# Fitting a nanobody around an aspartate on a helical surface

An aspartate sits in the middle of this site on phosphotransferase system cellobiose-specific component IIA, amid helices that also offer nonpolar patches and a pair of histidines. Every structure and outcome described here came from computation, with no experimental measurement behind it.

Target sequence: MDILQTSMSIIAGAGDAKSYAMEAIYLAREGKYEEARISLEKAKEALRDTHSIQTDLITKEMQGEKMELALIMVHAQDHLMGAVLIKDLAAEIVTMYEKFSK

Starting nanobody (VHH): DVQLVESGGGLVQAGGSLRLSCAASGFILGFNPLYWGRQAPGKGREWVSGILDDAGPTAYASSVKGRFTISRDNAKNTLYLQMNNLKPEDTALYYCARLSLRSDGELYDYWGQGTQVTVSS

Numbering is sequential along each chain and follows no antibody scheme. The aspartate, target D16, initially formed a salt bridge with binder R98 and hydrogen bonds with binder N32, S100 and the L101 backbone. Each candidate was compared with the parent sequence, meaning the best design so far, and its changes were kept only if it ranked better.

## The histidine pair and the central helix

D53L+S100D+L107R ranked far worse than the start. Binder D53 had hydrogen-bonded to target H75 and H79, which a leucine side chain cannot do. S100D put an acid where serine had bonded to target D16, and L107R put a charge where leucine had rested on target M8 and S9. No reliable pose emerged, and any of the three could have been responsible.

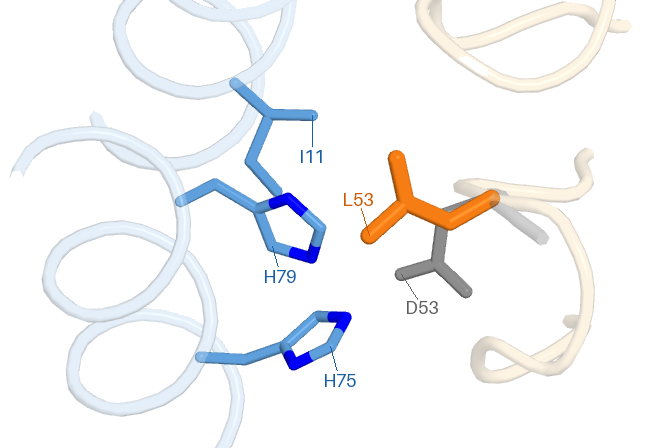
D53L beside target I11, H75 and H79, with the old side chain gray, the new one orange and target residues blue. The close-ups each come from a single predicted structure, whose polar contacts are dashed; the text follows the consensus of the predictions, so the two can differ.

D53S+L99T+L107S was a much poorer predicted binder and could not be placed with confidence. Serine may have been too short to reach both target histidines from binder position 53, or to cover target M8 from position 107. Binder L99 had only grazed the surface.

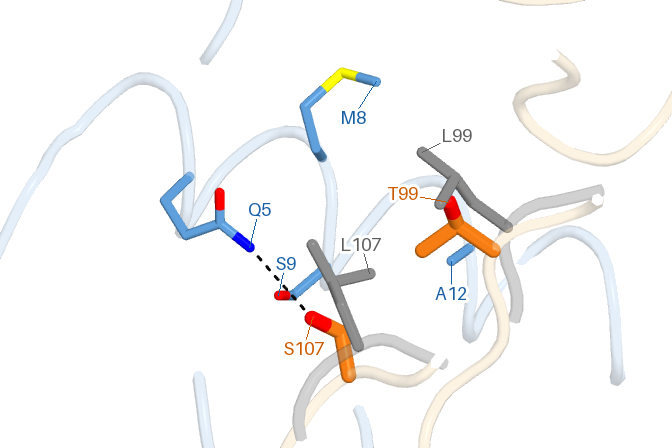
L107S and L99T near target Q5, M8, S9 and A12.

With F31Y+N32R+D53N, the modelled interface deteriorated severely, leaving no dependable structure. Binder F31 had lain across target G15, K18, S19 and M22, while binder N32 had bonded to target D16 and the A12 backbone. Arginine plausibly crowded that close approach, and D53N also removed the charge beside the histidines.

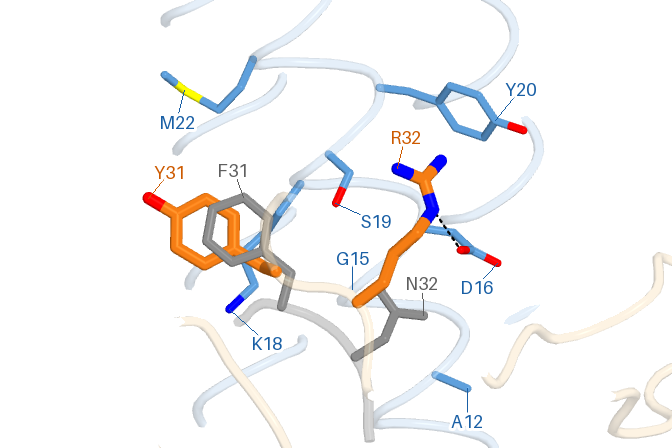
F31Y and N32R with target A12, G15, D16, K18, S19 and M22.

## CDR3 and the helix around target D49

G30R+S103H+G105T ranked better and became the parent sequence. Binder S103 had hardly reached target D49, whereas the longer histidine hydrogen-bonded to it. T105 added a side chain against target I53, where glycine had made no lasting contact. R30 had no steady partner, so the CDR3 changes offered the more visible explanation, though neither was tested alone.

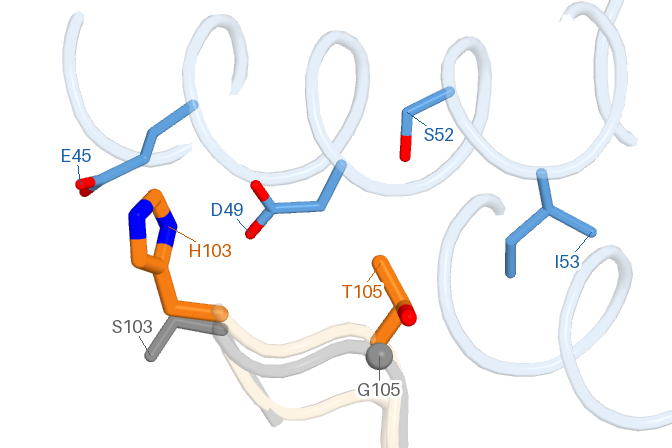
G105T and S103H facing target E45, D49, S52 and I53.

Predicted affinity decreased sharply for N32R+L99V+L101Y+L107Y, and its placement was uncertain. Binder L101 had nestled among target S9, G13, D49, T50 and I53, a space that may not accommodate tyrosine. Extra bulk at binder positions 32 and 107 could also have held the loops away.

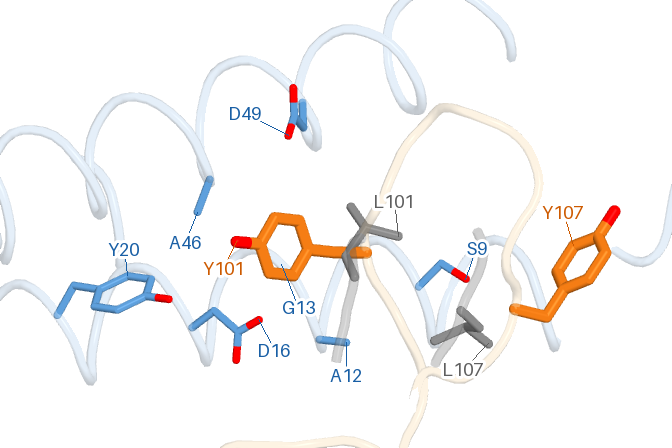
L101Y and L107Y near target S9, G13, D16 and D49.

F27H+H103Y+L107T was predicted to be deleterious. Binder H27 gained packing against target Y20 and a hydrogen bond to target E23. However, binder Y103 lost the bond to target D49, and T107 kept target S9 but gave up M8. The CDR3 losses apparently outweighed the gains.

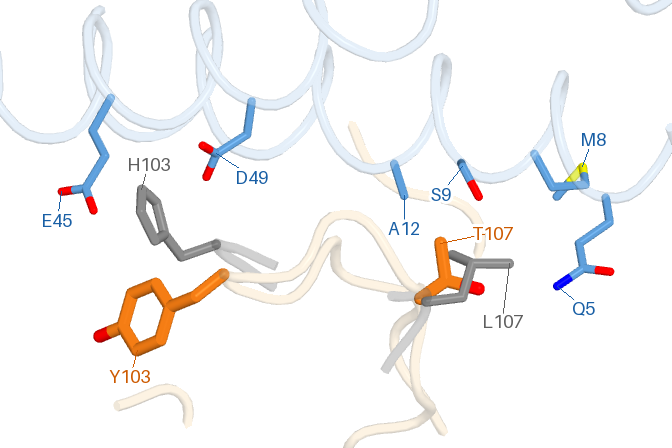
L107T and H103Y with target M8, S9, E45 and D49.

## The CDR1 and CDR2 side

G26R+F27H+F31I+L52I ranked worse. Binder R26 formed a salt bridge with target E23, and H27 met target Y26. Yet I31 no longer covered target S19 and M22, binder I28 lost its contacts with the same pair, and I52 came away from target M8 and I11. A peripheral salt bridge seemed insufficient to replace that packing.

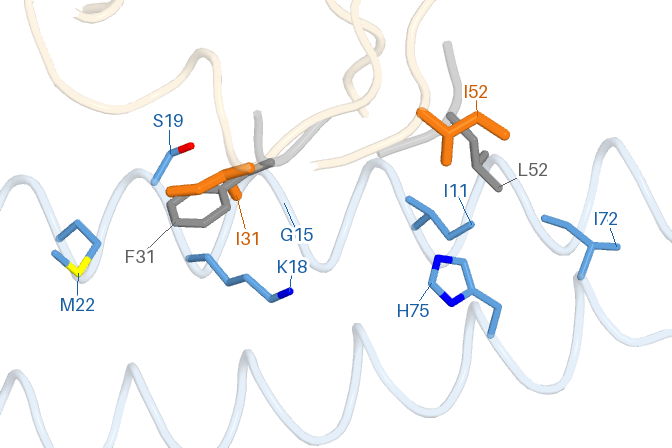
F31I and L52I beside target I11, G15, K18, S19 and M22.

N32S+L52I+H103S+T105G was predicted to be roughly neutral, so the parent sequence stayed. Binder S32 lost the asparagine's hydrogen bonds, while I52 held on to target M8 and I11 this time. S103 and G105 only brushed target D49 and I53. The contacts did not explain why these losses cost so little, a warning against treating every hydrogen bond as essential.

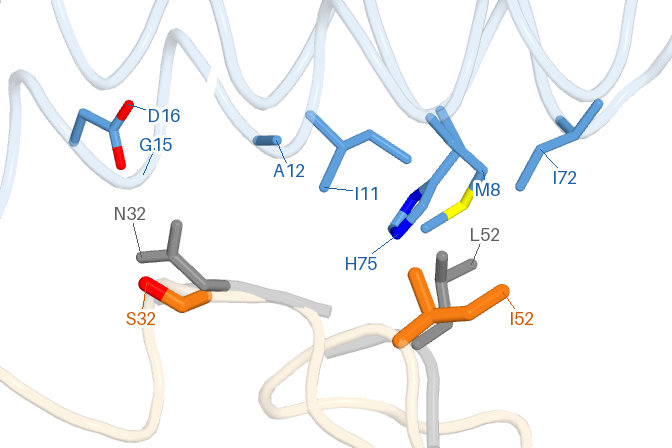
L52I and N32S with target M8, I11, A12, G15 and D16.

The modelled interface improved with A55G+P57Y+R102G+Y108K, and all four changes were carried forward. Binder P57 had lacked a steady contact, but tyrosine settled against target H75, a reasonable pairing of two flat rings. Binder positions 55 and 108 still had no stable partner, and 102 still only skimmed target D49. Y57 was the likeliest contributor, although the glycines might have altered loop shape.

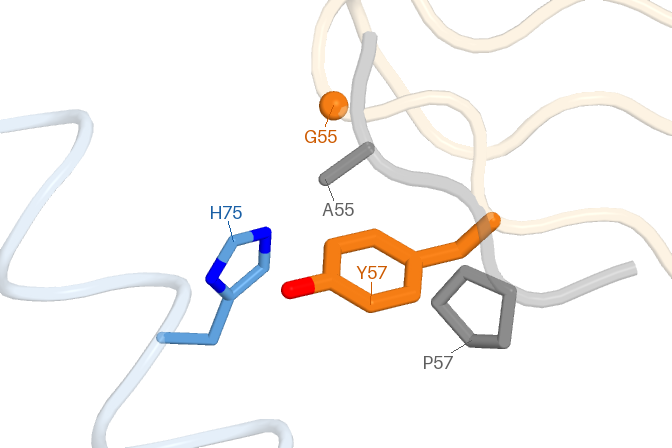
P57Y and A55G near target H75.

## The leucine pocket and the flanking loops

L101G+H103S+T105G was a poorer predicted binder than the new parent sequence. Binder G101 kept its backbone hydrogen bond to target D16 but left the leucine's pocket empty. S103 lost the histidine's contacts with target E45 and D49, and G105 exchanged packing on target I53 for a backbone bond to target S9. Since the latter two changes had appeared in a neutral candidate, the missing leucine was the main suspect.

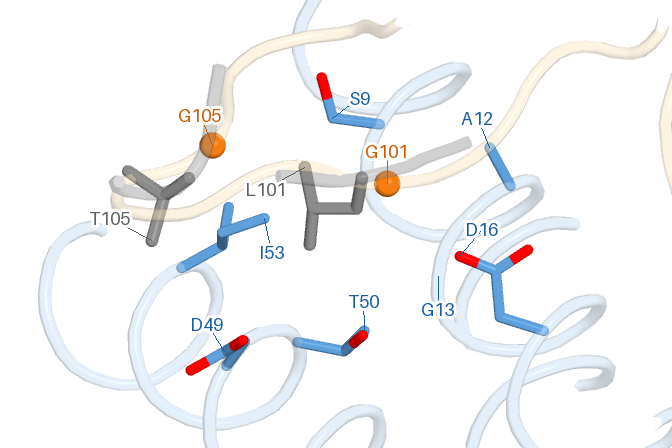
L101G and T105G among target S9, G13, D16, T50 and I53.

P33G+D53S+L101K ranked far worse, with no trustworthy pose. Glycine removed the binder proline that had covered target M8, I11 and A12, and serine again replaced the acid at the histidines. Lysine at binder position 101 would probably have had to bury its charge at least partly, which is costly even with acids nearby.

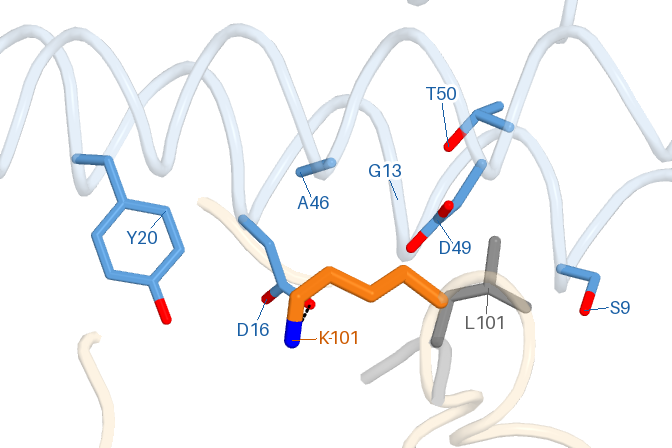
L101K with target S9, G13, D16, D49 and T50.

For L52I+H103S+T105R, predicted affinity decreased. Binder R105 stayed against target I53 while adding a hydrogen bond to target S52 and a salt bridge to target D56. Meanwhile, I52 lost target I11, S103 lost the bond to target D49, and the unchanged binder D53 let go of target H79. Disturbance at the histidines may have outweighed the arginine's gains.

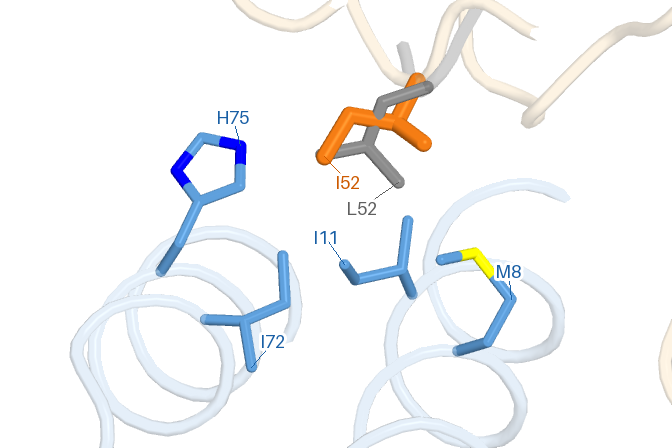
L52I beside target M8, I11, I72 and H75.

I28P+F31Y+S100T ranked worse. Binder Y31 and T100 preserved their predecessors' contacts, but P28 lost the backbone hydrogen bond to target S19 and the packing against target M22 and Y26. Proline lacks an amide hydrogen and restricts the backbone, making it the most plausible cause.

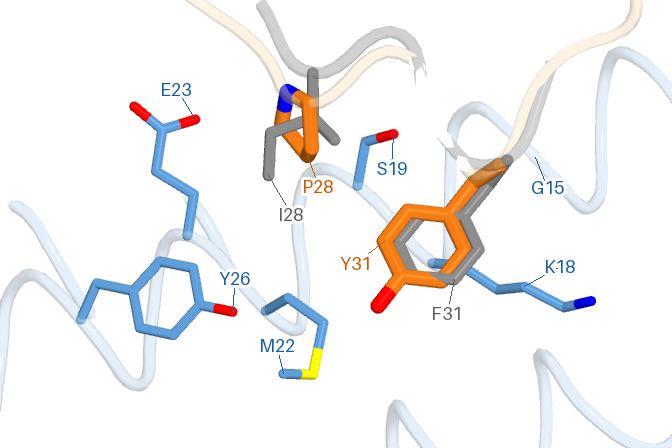
F31Y and I28P along target K18, S19, M22 and Y26.

## Around target D16 and K18

L52N+D53T+S100M+L107I was predicted to be strongly deleterious, and no convincing complex was obtained. Methionine removed the binder hydroxyl that had bonded to target D16. The CDR2 changes put a polar group by target M8 and I11 and took the acid from the histidines, so several mismatches may have combined.

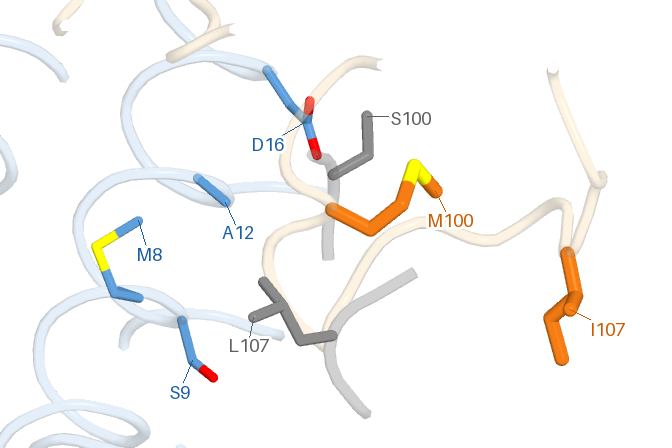
L107I and S100M, laid onto the parent sequence's pose, with target M8, S9, A12 and D16.

The modelled interface deteriorated greatly with D54K+R98Y+L101H+G102K. Its geometry was too uncertain to read, but tyrosine could not have reproduced binder R98's salt bridge to target D16. Histidine also brought a polar ring to the leucine pocket, while both lysines replaced residues with only marginal contacts.

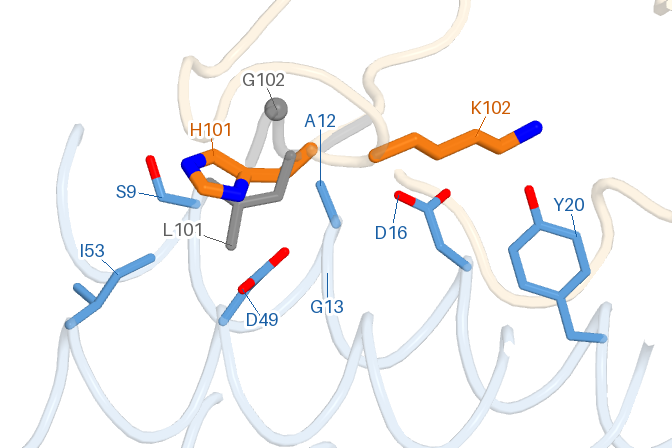
L101H and G102K near target S9, G13, D16, D49 and I53.

F31S+L99I+G102A ranked far worse and yielded no credible pose. Binder L99 and G102 had scarcely met the target, whereas F31 had spanned target G15, K18, S19 and M22. A helical glycine leaves room for a ring to lie flat, and serine probably left that patch uncovered.

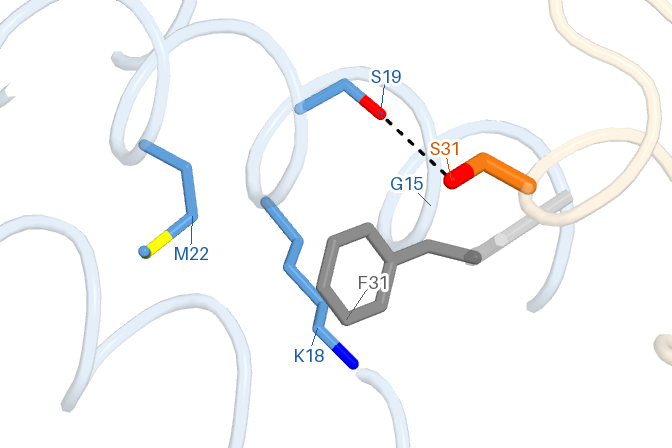
F31S opposite target G15, K18, S19 and M22.

Predicted affinity decreased steeply with L99R+G102Y+L107T, whose orientation remained unresolved. An earlier candidate with L107T had retained its pose, which pointed toward the two larger residues. Arginine in particular may have fitted badly where binder L99 had sat near target M8 and A12.

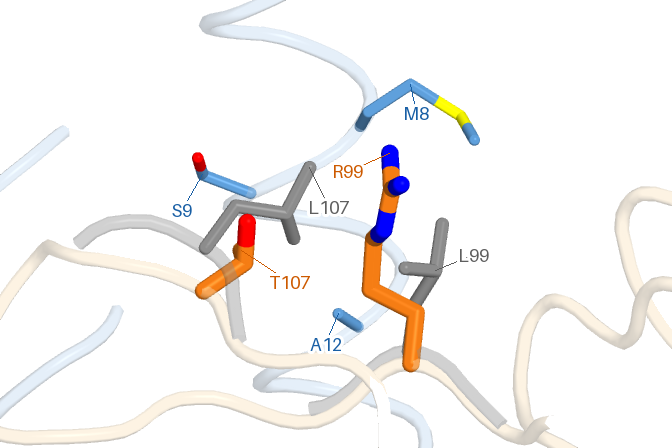
L107T and L99R beside target M8, S9 and A12.

N32A+P33M+D54E was a better predicted binder and replaced the parent sequence. Binder D54 had only grazed target H79, but the longer glutamate packed against it and formed a salt bridge with target K18. M33 covered target M8, I11 and A12, as proline had. Binder A32 gave up the asparagine's hydrogen bonds, again suggesting they were dispensable. The salt bridge was an attractive explanation, but its effect was not isolated.

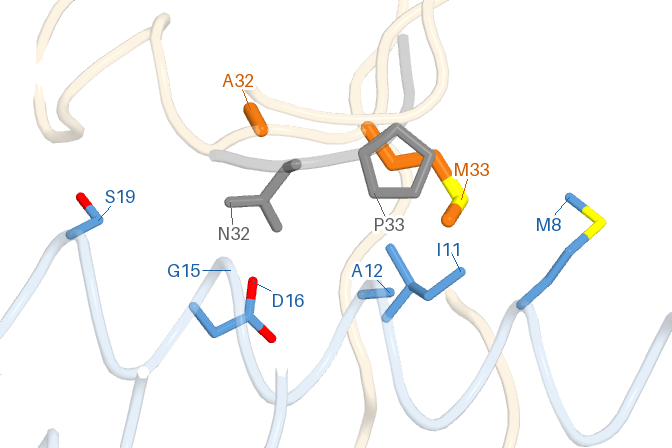
P33M and N32A with target M8, I11, A12, G15 and D16.

R98I+S100G+L101V+G102A ranked far worse, without a reliable placement. It removed both binder side chains still bonding to target D16 and shortened the pocket leucine. Covering an aspartate while withdrawing its polar partners was a likely penalty.

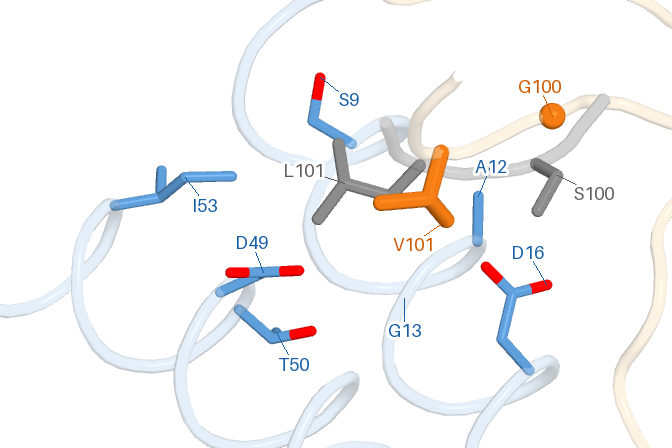
L101V and S100G, laid onto the parent sequence's pose, near target G13, D16, T50 and I53.

## The whole interface

The best design ranked far better than the start and had a confidently modelled interface. It combined G30R+S103H+G105T, A55G+P57Y+R102G+Y108K and N32A+P33M+D54E.

Final sequence: DVQLVESGGGLVQAGGSLRLSCAASGFILRFAMLYWGRQAPGKGREWVSGILDEGGYTAYASSVKGRFTISRDNAKNTLYLQMNNLKPEDTALYYCARLSLGHDTELKDYWGQGTQVTVSS

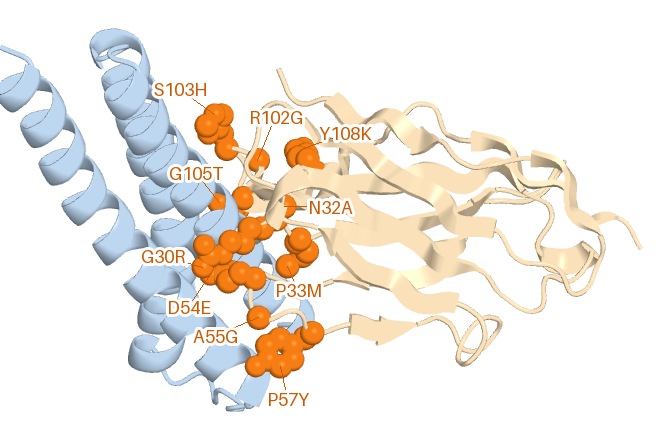
The final complex, with the target pale blue, the binder pale orange and side chains that differ from the start as orange spheres.

Because changes always came in groups, preferences at single positions remained inferences. At the core, the predictions favored a positive charge at binder position 98 and a small hydroxyl at 100 for target D16, leucine at 101 between the helices, and aspartate at 53 for target H75 and H79. They also favored nonpolar cover from binder I28, F31, M33, L52 and L107, with an aromatic ring at 31.

Around that core, the best-ranked design paired binder E54 with target K18, Y57 with target H75, H103 with target D49 and T105 with target I53, though the last two seemed less critical. The predictions disfavored proline at binder position 28, arginine at 32, replacing D53 or L101, and trading central packing for new polar contacts at the rim.